# Reading an antibody interface on a MerR-family regulator

## The starting design and how it sits

The target is a MerR-family transcriptional regulator from *Clostridioides difficile*, possibly one domain of it. MerR-family proteins bind DNA and control transcription. The binder is an antibody Fv, with a heavy chain (HC) and a light chain (LC). Every structure here, and every gain, loss or tie, is a computed estimate and not a laboratory measurement.

Target sequence: MEKQYFTTGEFAKLCGISKQTLIFYDKIGIFSPEYKDKNNYRYYSVYQYDTLDILQSLREIGMSLEEIKEYIQNRTPQLCVKMLKEEEKKIREKIKN

Starting binder sequence: VH: EVQLVESGGGLVQPGGSLRLSCAASGFDLYKSEMHWVRQAPGKGLEWVASIYPLFDYSSYADSVKGRFTISADTSKNTAYLQMNSLRAEDTAVYYCARERRYYFEYWGQGTLVTVSS VL: DIQMTQSPSSLSASVGDRVTITCRASQSILNLLAWYQQKPGKAPKLLIYSAIILQSGVPSRFSGSRSGTDFTLTISSLQPEDFATYYCQQSFSLLRTFGQGTKVEIK

The two are predicted to dock like this:
Amino acid sequence: MEKQYFTTGEFAKLCGISKQTLIFYDKIGIFSPEYKDKNNYRYYSVYQYDTLDILQSLREIGMSLEEIKEYIQNRTPQLCVKMLKEEEKKIREKIKN
Amino acid sequence: EVQLVESGGGLVQPGGSLRLSCAASGFDLYKSEMHWVRQAPGKGLEWVASIYPLFDYSSYADSVKGRFTISADTSKNTAYLQMNSLRAEDTAVYYCARERRYYFEYWGQGTLVTVSS
Amino acid sequence: DIQMTQSPSSLSASVGDRVTITCRASQSILNLLAWYQQKPGKAPKLLIYSAIILQSGVPSRFSGSRSGTDFTLTISSLQPEDFATYYCQQSFSLLRTFGQGTKVEIK
Repeated sequence: MEKQYFTTGEFAKLCGISKQTLIFYDKIGIFSPEYKDKNNYRYYSVYQYDTLDILQSLREIGMSLEEIKEYIQNRTPQLCVKMLKEEEKKIREKIKN
Repeated sequence: EVQLVESGGGLVQPGGSLRLSCAASGFDLYKSEMHWVRQAPGKGLEWVASIYPLFDYSSYADSVKGRFTISADTSKNTAYLQMNSLRAEDTAVYYCARERRYYFEYWGQGTLVTVSS
Repeated sequence: DIQMTQSPSSLSASVGDRVTITCRASQSILNLLAWYQQKPGKAPKLLIYSAIILQSGVPSRFSGSRSGTDFTLTISSLQPEDFATYYCQQSFSLLRTFGQGTKVEIK
């Protein structure tokens, strides 16, 4: 049976980021654990790996944390595609200049 | 024009305390990510602490965790670094820096902290 | 913590030389890398962000490149004002880390 849940430290190691970054993401509402137990320990699922990977890609194309938070809170598939295209255009313009 | 002006550095004995200030102008500190970066004499740059006022969040390097506290007074557009239990290895020039989209685009002039008997 | 290994620690060069500085990350940091220039007694100045993009006002003789976790800063034709110390810095982690620096000196 595959492991279904990871602690913050385990998930941070899996994803190559710090525990502090995961805790920060949860506190600001852009990436939260699947659940927290009665002692507020955070547990992430393996299925959240792809979601975190997408978030990190949004950072790579230059979206601010505030912009990412707005996207996550209001996302639809169509909005996601629109925002990625807009950020790609901004990066292309910076490279030309 | 964006400007950052540090103040509050000086000579202090080991175990002592100092509070550094970073007065910001030309932008709204509330919407900004602010950092302290230090440089020991003849050494490289070391990140110390960050504050994200919009998110009410702060983070620290392990070397200063529990001894240093970063804060902001957004009504005064000023960030602070409270340094307690100072050690000789904390001797450095301390810079405040404004992050813009992940990178330290603006830096102050720095303020020297010397921890010596 | 993500270690940034910068090489060389120092180099001597003449005006007009092509200078290459390398920075290796201990893990993937995507393109979240910056290069800073620092002159004696001055604050660091951002040169390059997102590994390859020049900051506004930075001369075009500076360029950045990336191959996996290896990052390179190149000065195509060194000028007198380019003698300084250069640092790479990763922004992938909330816990930011700098390379140890590369001092570029007059030969």

Residues are numbered sequentially along each chain, not by an antibody scheme.

In the starting model, the heavy chain lays aromatic side chains from CDR-H2 over target Phe24, while HC Tyr102 in CDR-H3 reaches target residues 63–65. HC Arg101 beside it forms a salt bridge with target Glu67. The light chain covers the other side: CDR-L1 meets target Gln56 and Glu60, and CDR-L3 meets target Ile17, Gln20 and Thr21. This starting design is the first parent sequence.

## Heavy-chain loops: CDR-H3, CDR-H2 and CDR-H1

The first mutant carries one replacement, HC tyrosine 102 to phenylalanine, in CDR-H3. The modelled interaction gets much weaker, and the parent sequence stays as it is. In the parent, Tyr102 lies against target Arg59, Met63, Ser64 and Leu65, and its side chain hydrogen-bonds to the backbone of Met63. Phenylalanine keeps the ring but lacks the hydroxyl, so losing that hydrogen bond is a likely cause. The model finds no placement it trusts, so the new contacts cannot be read.

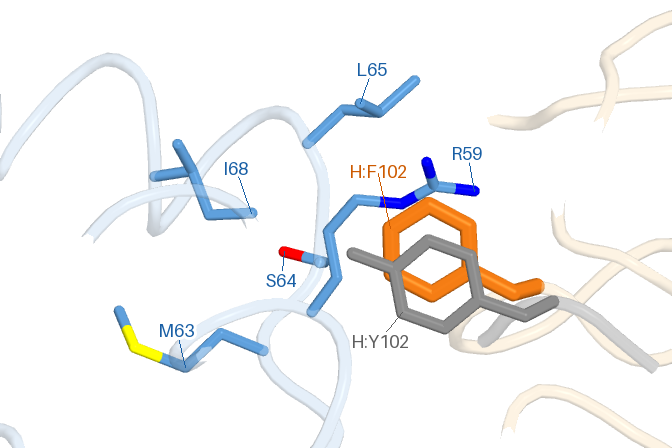
HC tyrosine 102 to phenylalanine, with the old side chain in gray, the new one in orange and target Arg59, Met63, Ser64, Leu65 and Ile68 in blue. Only one of the repeated predictions is pictured each time, with dashes for its possible hydrogen bonds; the text counts only contacts that most of the models share.

The next mutant pairs HC leucine 54 to proline, in CDR-H2, with HC tyrosine 102 to serine. Again the modelled interaction becomes much weaker, and neither replacement is kept. Leu54 touches target Glu66 in the parent, and Tyr102 makes the contacts just described. Serine is far smaller than tyrosine and has no ring, which probably matters, but the pair was tried together and the blame cannot be divided. Here too the model offers no reliable placement.

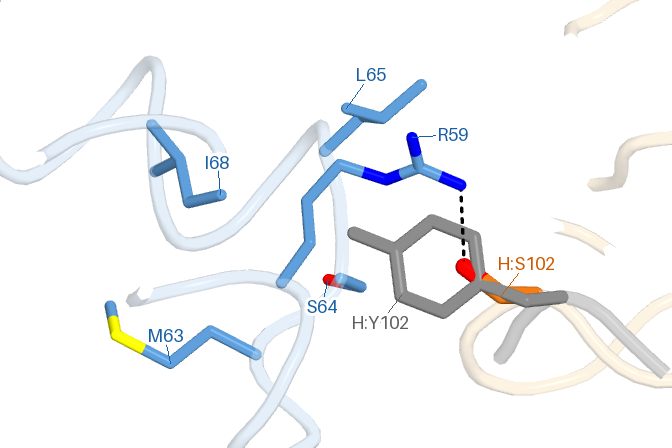
HC tyrosine 102 to serine, shown with target Arg59, Met63, Ser64, Leu65 and Ile68.

HC phenylalanine 55 to tyrosine, in CDR-H2, makes the modelled interaction stronger, so Tyr55 joins the parent sequence. Phe55 rests on target Phe24, Ile28 and Leu65, all hydrophobic. Tyr55 keeps Ile28, gives up the other two, and hydrogen-bonds to target Glu66 and Lys69. HC Tyr52 also gains a hydrogen bond to Glu66. The added hydroxyl plausibly suits this charged patch better than a plain ring.

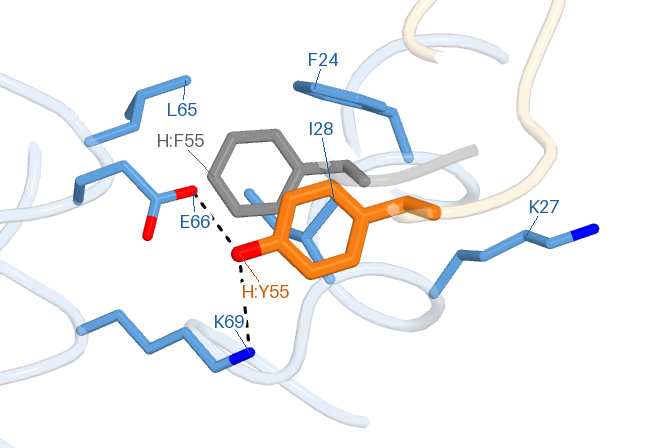
HC phenylalanine 55 to tyrosine, shown with target Phe24, Lys27, Ile28, Leu65, Glu66 and Lys69.

In CDR-H1, HC glutamate 33 to serine leaves the modelled interaction weaker, and the parent sequence is retained. Glu33 only grazes target Phe24, and Ser33 has no lasting contact at all. Elsewhere, Tyr52 loses its hydrogen bond to Glu66 and Tyr55 loses the one to Lys69. So small a local change does not really explain the result.

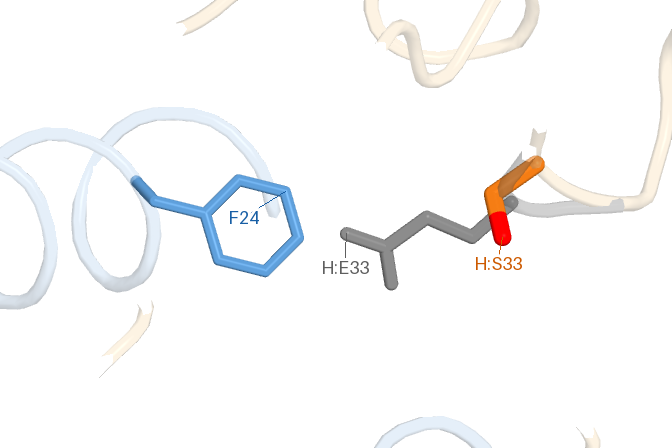
HC glutamate 33 to serine, shown with target Phe24.

## Light-chain CDR-L1

With LC leucine 32 to isoleucine, the modelled interaction is essentially unchanged, and the parent sequence keeps Leu32. Both side chains rest on target Arg59. They are hydrophobic and equal in size, which fits the tie.

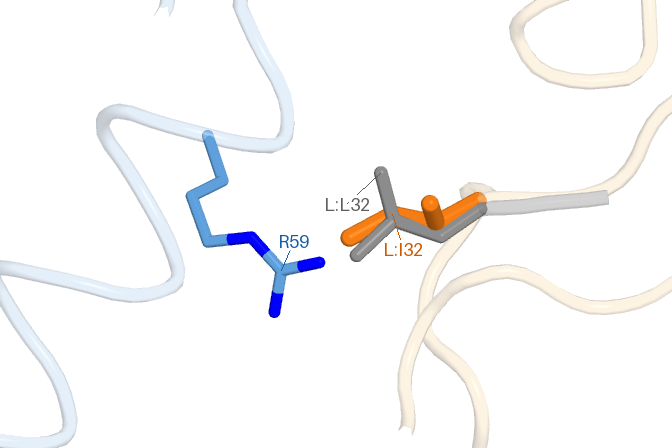
LC leucine 32 to isoleucine, shown with target Arg59.

Two positions earlier, LC leucine 30 to arginine gives a stronger modelled interaction, and Arg30 enters the parent sequence. Leu30 lies against target Gln56 and Glu60. Arg30 keeps both contacts and adds salt bridges with target Asp53 and Glu60, plus a hydrogen bond to Ser57. A positive charge facing two acids is a reasonable explanation. The gain comes even though this model loses HC Tyr52's hydrogen bond to Glu66 and HC Tyr55's to Lys69.

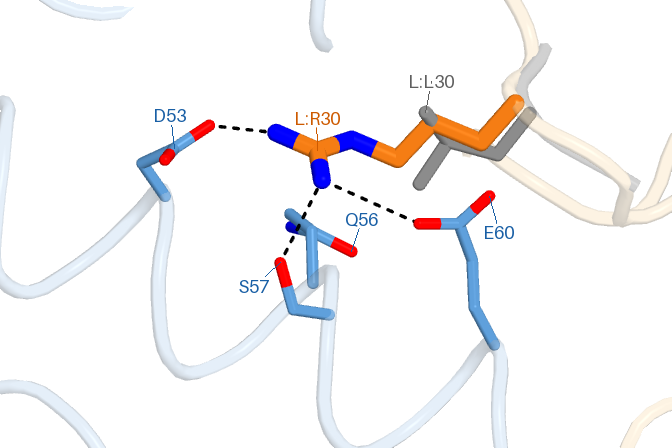
LC leucine 30 to arginine, shown with target Asp53, Gln56, Ser57 and Glu60.

## Light-chain CDR-L3 and its neighbors

The next mutant has two replacements in CDR-L3: LC serine 91 to alanine and LC serine 93 to aspartate. Its modelled interaction is stronger, and both are carried forward. Position 91 hydrogen-bonds to target Arg59 through its own backbone, before and after. Ser93 has little contact with the target, whereas Asp93 settles against Ile17 and Ser18 and hydrogen-bonds to Ser18 and Thr21. The new polar contacts suggest that Asp93 contributes, but the pair is not separated here.

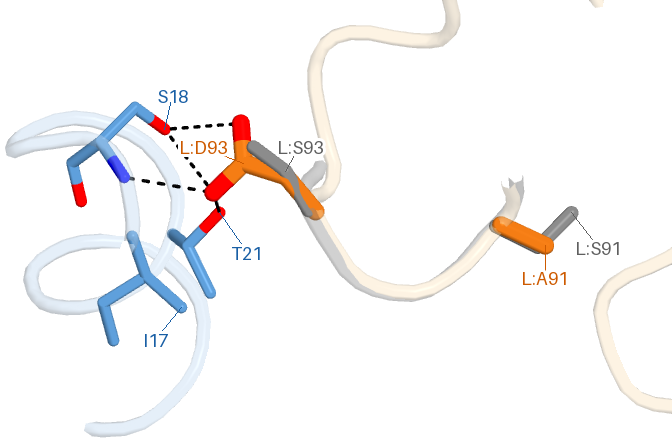
LC serine 93 to aspartate and LC serine 91 to alanine, with the old binder laid onto the new pose, shown with target Ile17, Ser18 and Thr21.

Back in CDR-L1, LC arginine 30 to leucine comes with LC asparagine 31 to glutamine. The modelled interaction holds level, and the parent sequence keeps Arg30 and Asn31. Leu30 still touches target Gln56 and Glu60 but has no salt bridges. Gln31 keeps its backbone hydrogen bond to Glu60 and loses the one made by the Asn31 side chain. These losses would suggest a weaker result, so the contacts do not account for the tie.

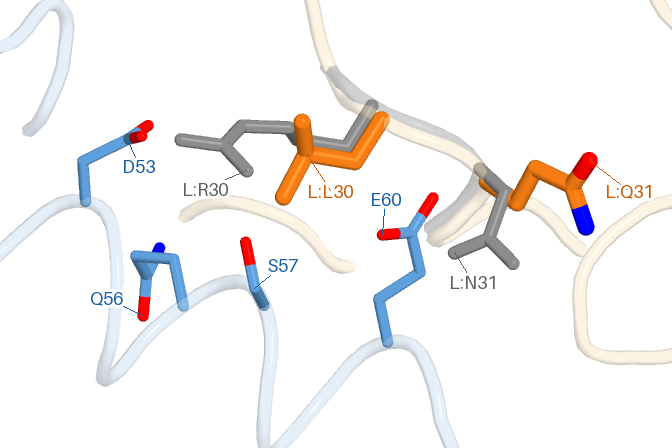
LC arginine 30 to leucine and LC asparagine 31 to glutamine, shown with target Asp53, Gln56, Ser57 and Glu60.

In CDR-L2, LC isoleucine 53 to leucine brings no real change in the modelled interaction, and Ile53 remains. It touches target Lys94, a contact Leu53 does not hold, and the hydrogen bond from LC Tyr49 to Lys94 goes too. This corner may simply contribute little.

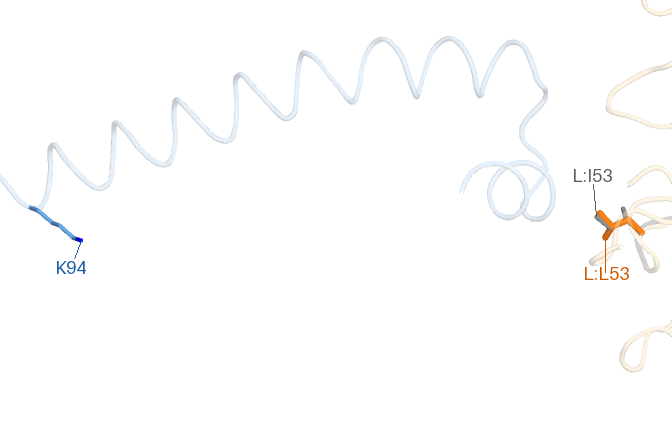
LC isoleucine 53 to leucine, shown with target Lys94.

LC aspartate 93 to glutamate also leaves the modelled interaction about where it was, with Asp93 kept in the parent sequence. Glu93 retains the contacts with Ile17 and Ser18 and the hydrogen bonds to Ser18 and Thr21. The two side chains share a negative charge, which probably explains why they are interchangeable here.

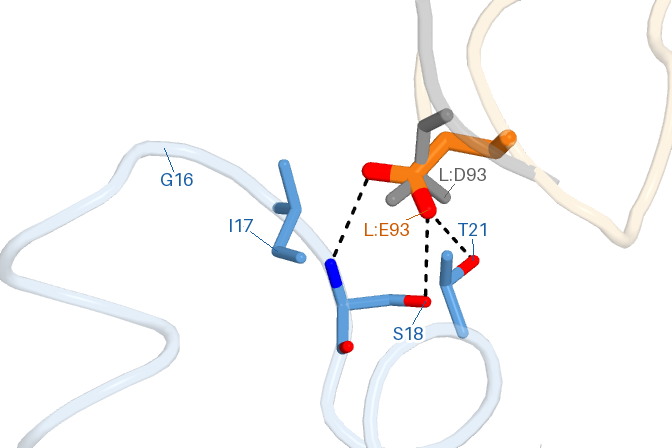
LC aspartate 93 to glutamate, shown with target Gly16, Ile17, Ser18 and Thr21.

Another mutant joins LC arginine 30 to glycine with LC phenylalanine 92 to tyrosine. The modelled interaction is no different overall, and neither replacement is adopted. Gly30 has no side chain and all but leaves target Glu60, giving up the salt bridges. Tyr92 keeps Ile17 and Gln56, and its backbone now hydrogen-bonds to Gln56 as well as Arg59. One change may offset the other, but the pair cannot show that.

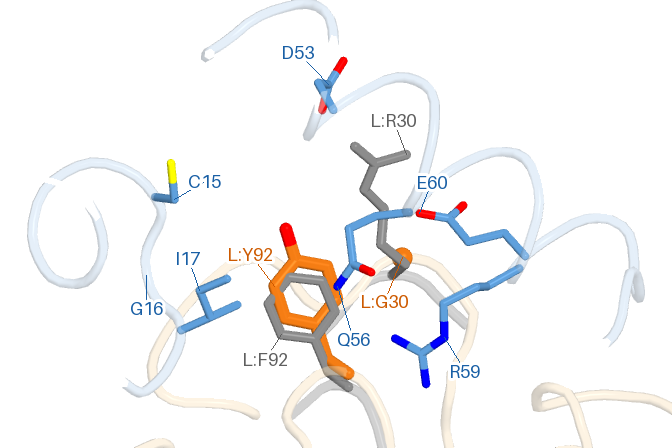
LC phenylalanine 92 to tyrosine and LC arginine 30 to glycine, shown with target Cys15, Gly16, Ile17, Asp53, Gln56, Arg59 and Glu60.

LC tyrosine 49 to threonine, a framework change, is combined with LC aspartate 93 to glutamate. Once more the modelled interaction stays level, and the parent sequence is untouched. Thr49 loses both the hydrogen bond and the contact that Tyr49 makes with target Lys94, while Glu93 repeats the contacts of Asp93. Since glutamate 93 alone was also level, losing Tyr49 seems to cost little.

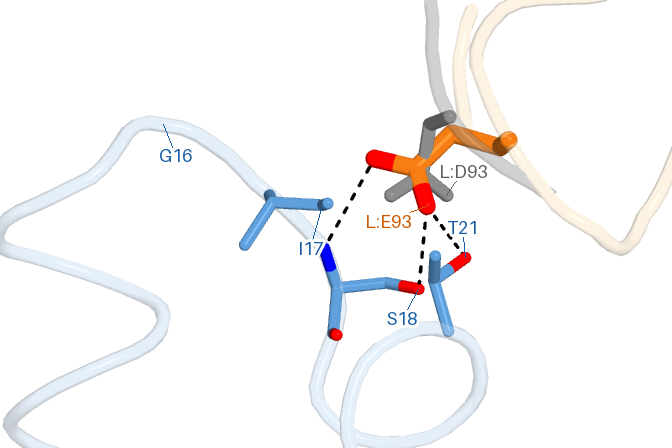
LC aspartate 93 to glutamate in the mutant that also carries LC tyrosine 49 to threonine, shown with target Gly16, Ile17, Ser18 and Thr21.

## CDR-H3 and CDR-L3 revisited

HC tyrosine 102 to phenylalanine returns, this time with LC phenylalanine 92 to valine. The modelled interaction becomes weaker, and both are dropped. Phe102 does find a place, on target Arg59, Leu65 and Ile68, but loses Tyr102's hydrogen bonds to the backbone of Met63 and Leu65. Val92 keeps its backbone hydrogen bond to Arg59 but no longer reaches Ile17 or Gln56. The missing hydroxyl is again a likely factor, though valine's share is unknown.

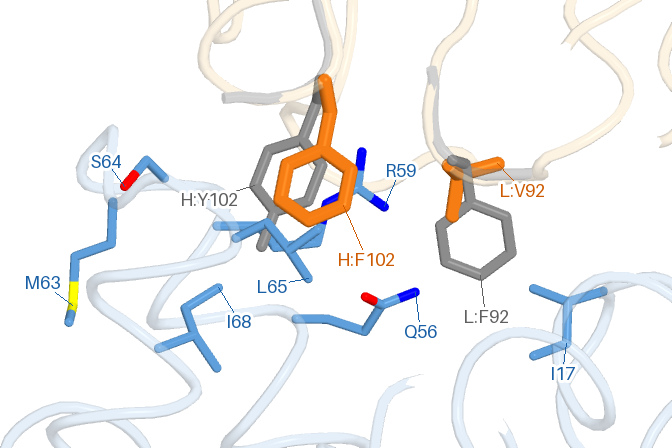
HC tyrosine 102 to phenylalanine and LC phenylalanine 92 to valine, with the old binder laid onto the new pose, shown with target Ile17, Gln56, Arg59, Met63, Ser64, Leu65 and Ile68.

LC aspartate 93 to threonine also weakens the modelled interaction, so Asp93 stays. Thr93 touches Ile17 but loses the contact with Ser18 and the hydrogen bonds to Ser18 and Thr21. Threonine is uncharged, and the loss of the acidic group probably matters.

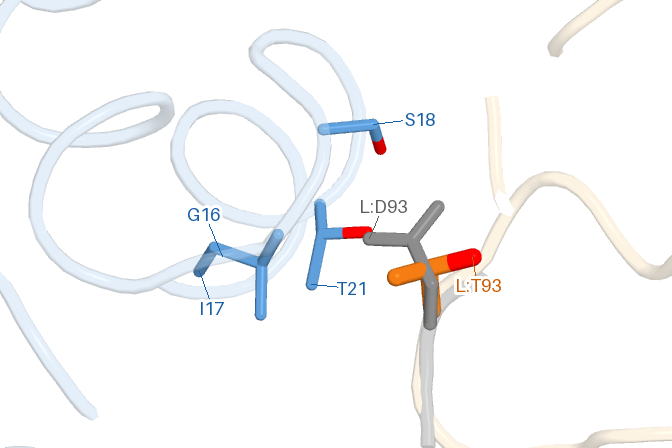
LC aspartate 93 to threonine, shown with target Gly16, Ile17, Ser18 and Thr21.

For LC phenylalanine 92 to leucine, the modelled interaction is again unaltered, and Phe92 is retained. Leu92 keeps Ile17 and the backbone hydrogen bond to Arg59, losing only Gln56. Another sizeable hydrophobic side chain seems to serve nearly as well.

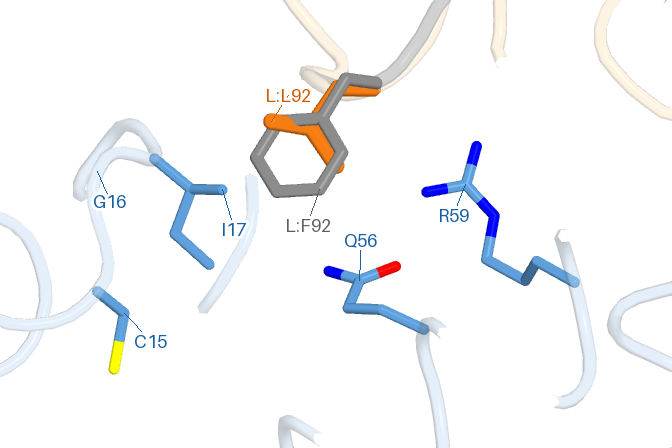
LC phenylalanine 92 to leucine, shown with target Cys15, Gly16, Ile17, Gln56 and Arg59.

## The final design

The best design carries four replacements: HC Tyr55, LC Arg30, LC Ala91 and LC Asp93. Its modelled interaction is much stronger than that of the starting design.

Final binder sequence: VH: EVQLVESGGGLVQPGGSLRLSCAASGFDLYKSEMHWVRQAPGKGLEWVASIYPLYDYSSYADSVKGRFTISADTSKNTAYLQMNSLRAEDTAVYYCARERRYYFEYWGQGTLVTVSS VL: DIQMTQSPSSLSASVGDRVTITCRASQSIRNLLAWYQQKPGKAPKLLIYSAIILQSGVPSRFSGSRSGTDFTLTISSLQPEDFATYYCQQAFDLLRTFGQGTKVEIK

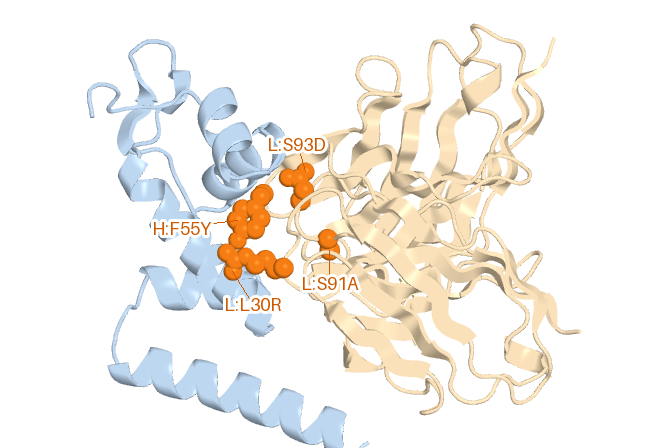
The whole final complex, with the target in pale blue, the binder in pale orange and the side chains that differ from the start as orange spheres.

## What this target wants from a binder

The predictions favor tyrosine at HC 102, where an aromatic ring and a hydroxyl meet target residues 59–65. Phenylalanine there was weaker both alone and in a pair. At HC 55 they favor tyrosine over phenylalanine, next to target Glu66 and Lys69. Glutamate at HC 33 is worth keeping, though its contacts do not say why.

On the light chain, position 93 wants an acid facing target Ser18 and Thr21: aspartate and glutamate are level, and threonine is weaker. Position 91 works through its backbone, so a small side chain is enough. Position 92 accepts phenylalanine or leucine against target Ile17; valine is doubtful, having been tested only alongside HC Phe102. Arginine at position 30 suits target Asp53 and Glu60 and helped when it arrived, yet two later pairs without it held level, so its value remains uncertain. Leucine and isoleucine are equivalent at position 32, and the contacts of positions 49 and 53 with target Lys94 look dispensable.

What the predictions advise against is removing the hydroxyl at HC 102, replacing the acid at LC 93 with an uncharged side chain, and combining proline at HC 54 with serine at HC 102.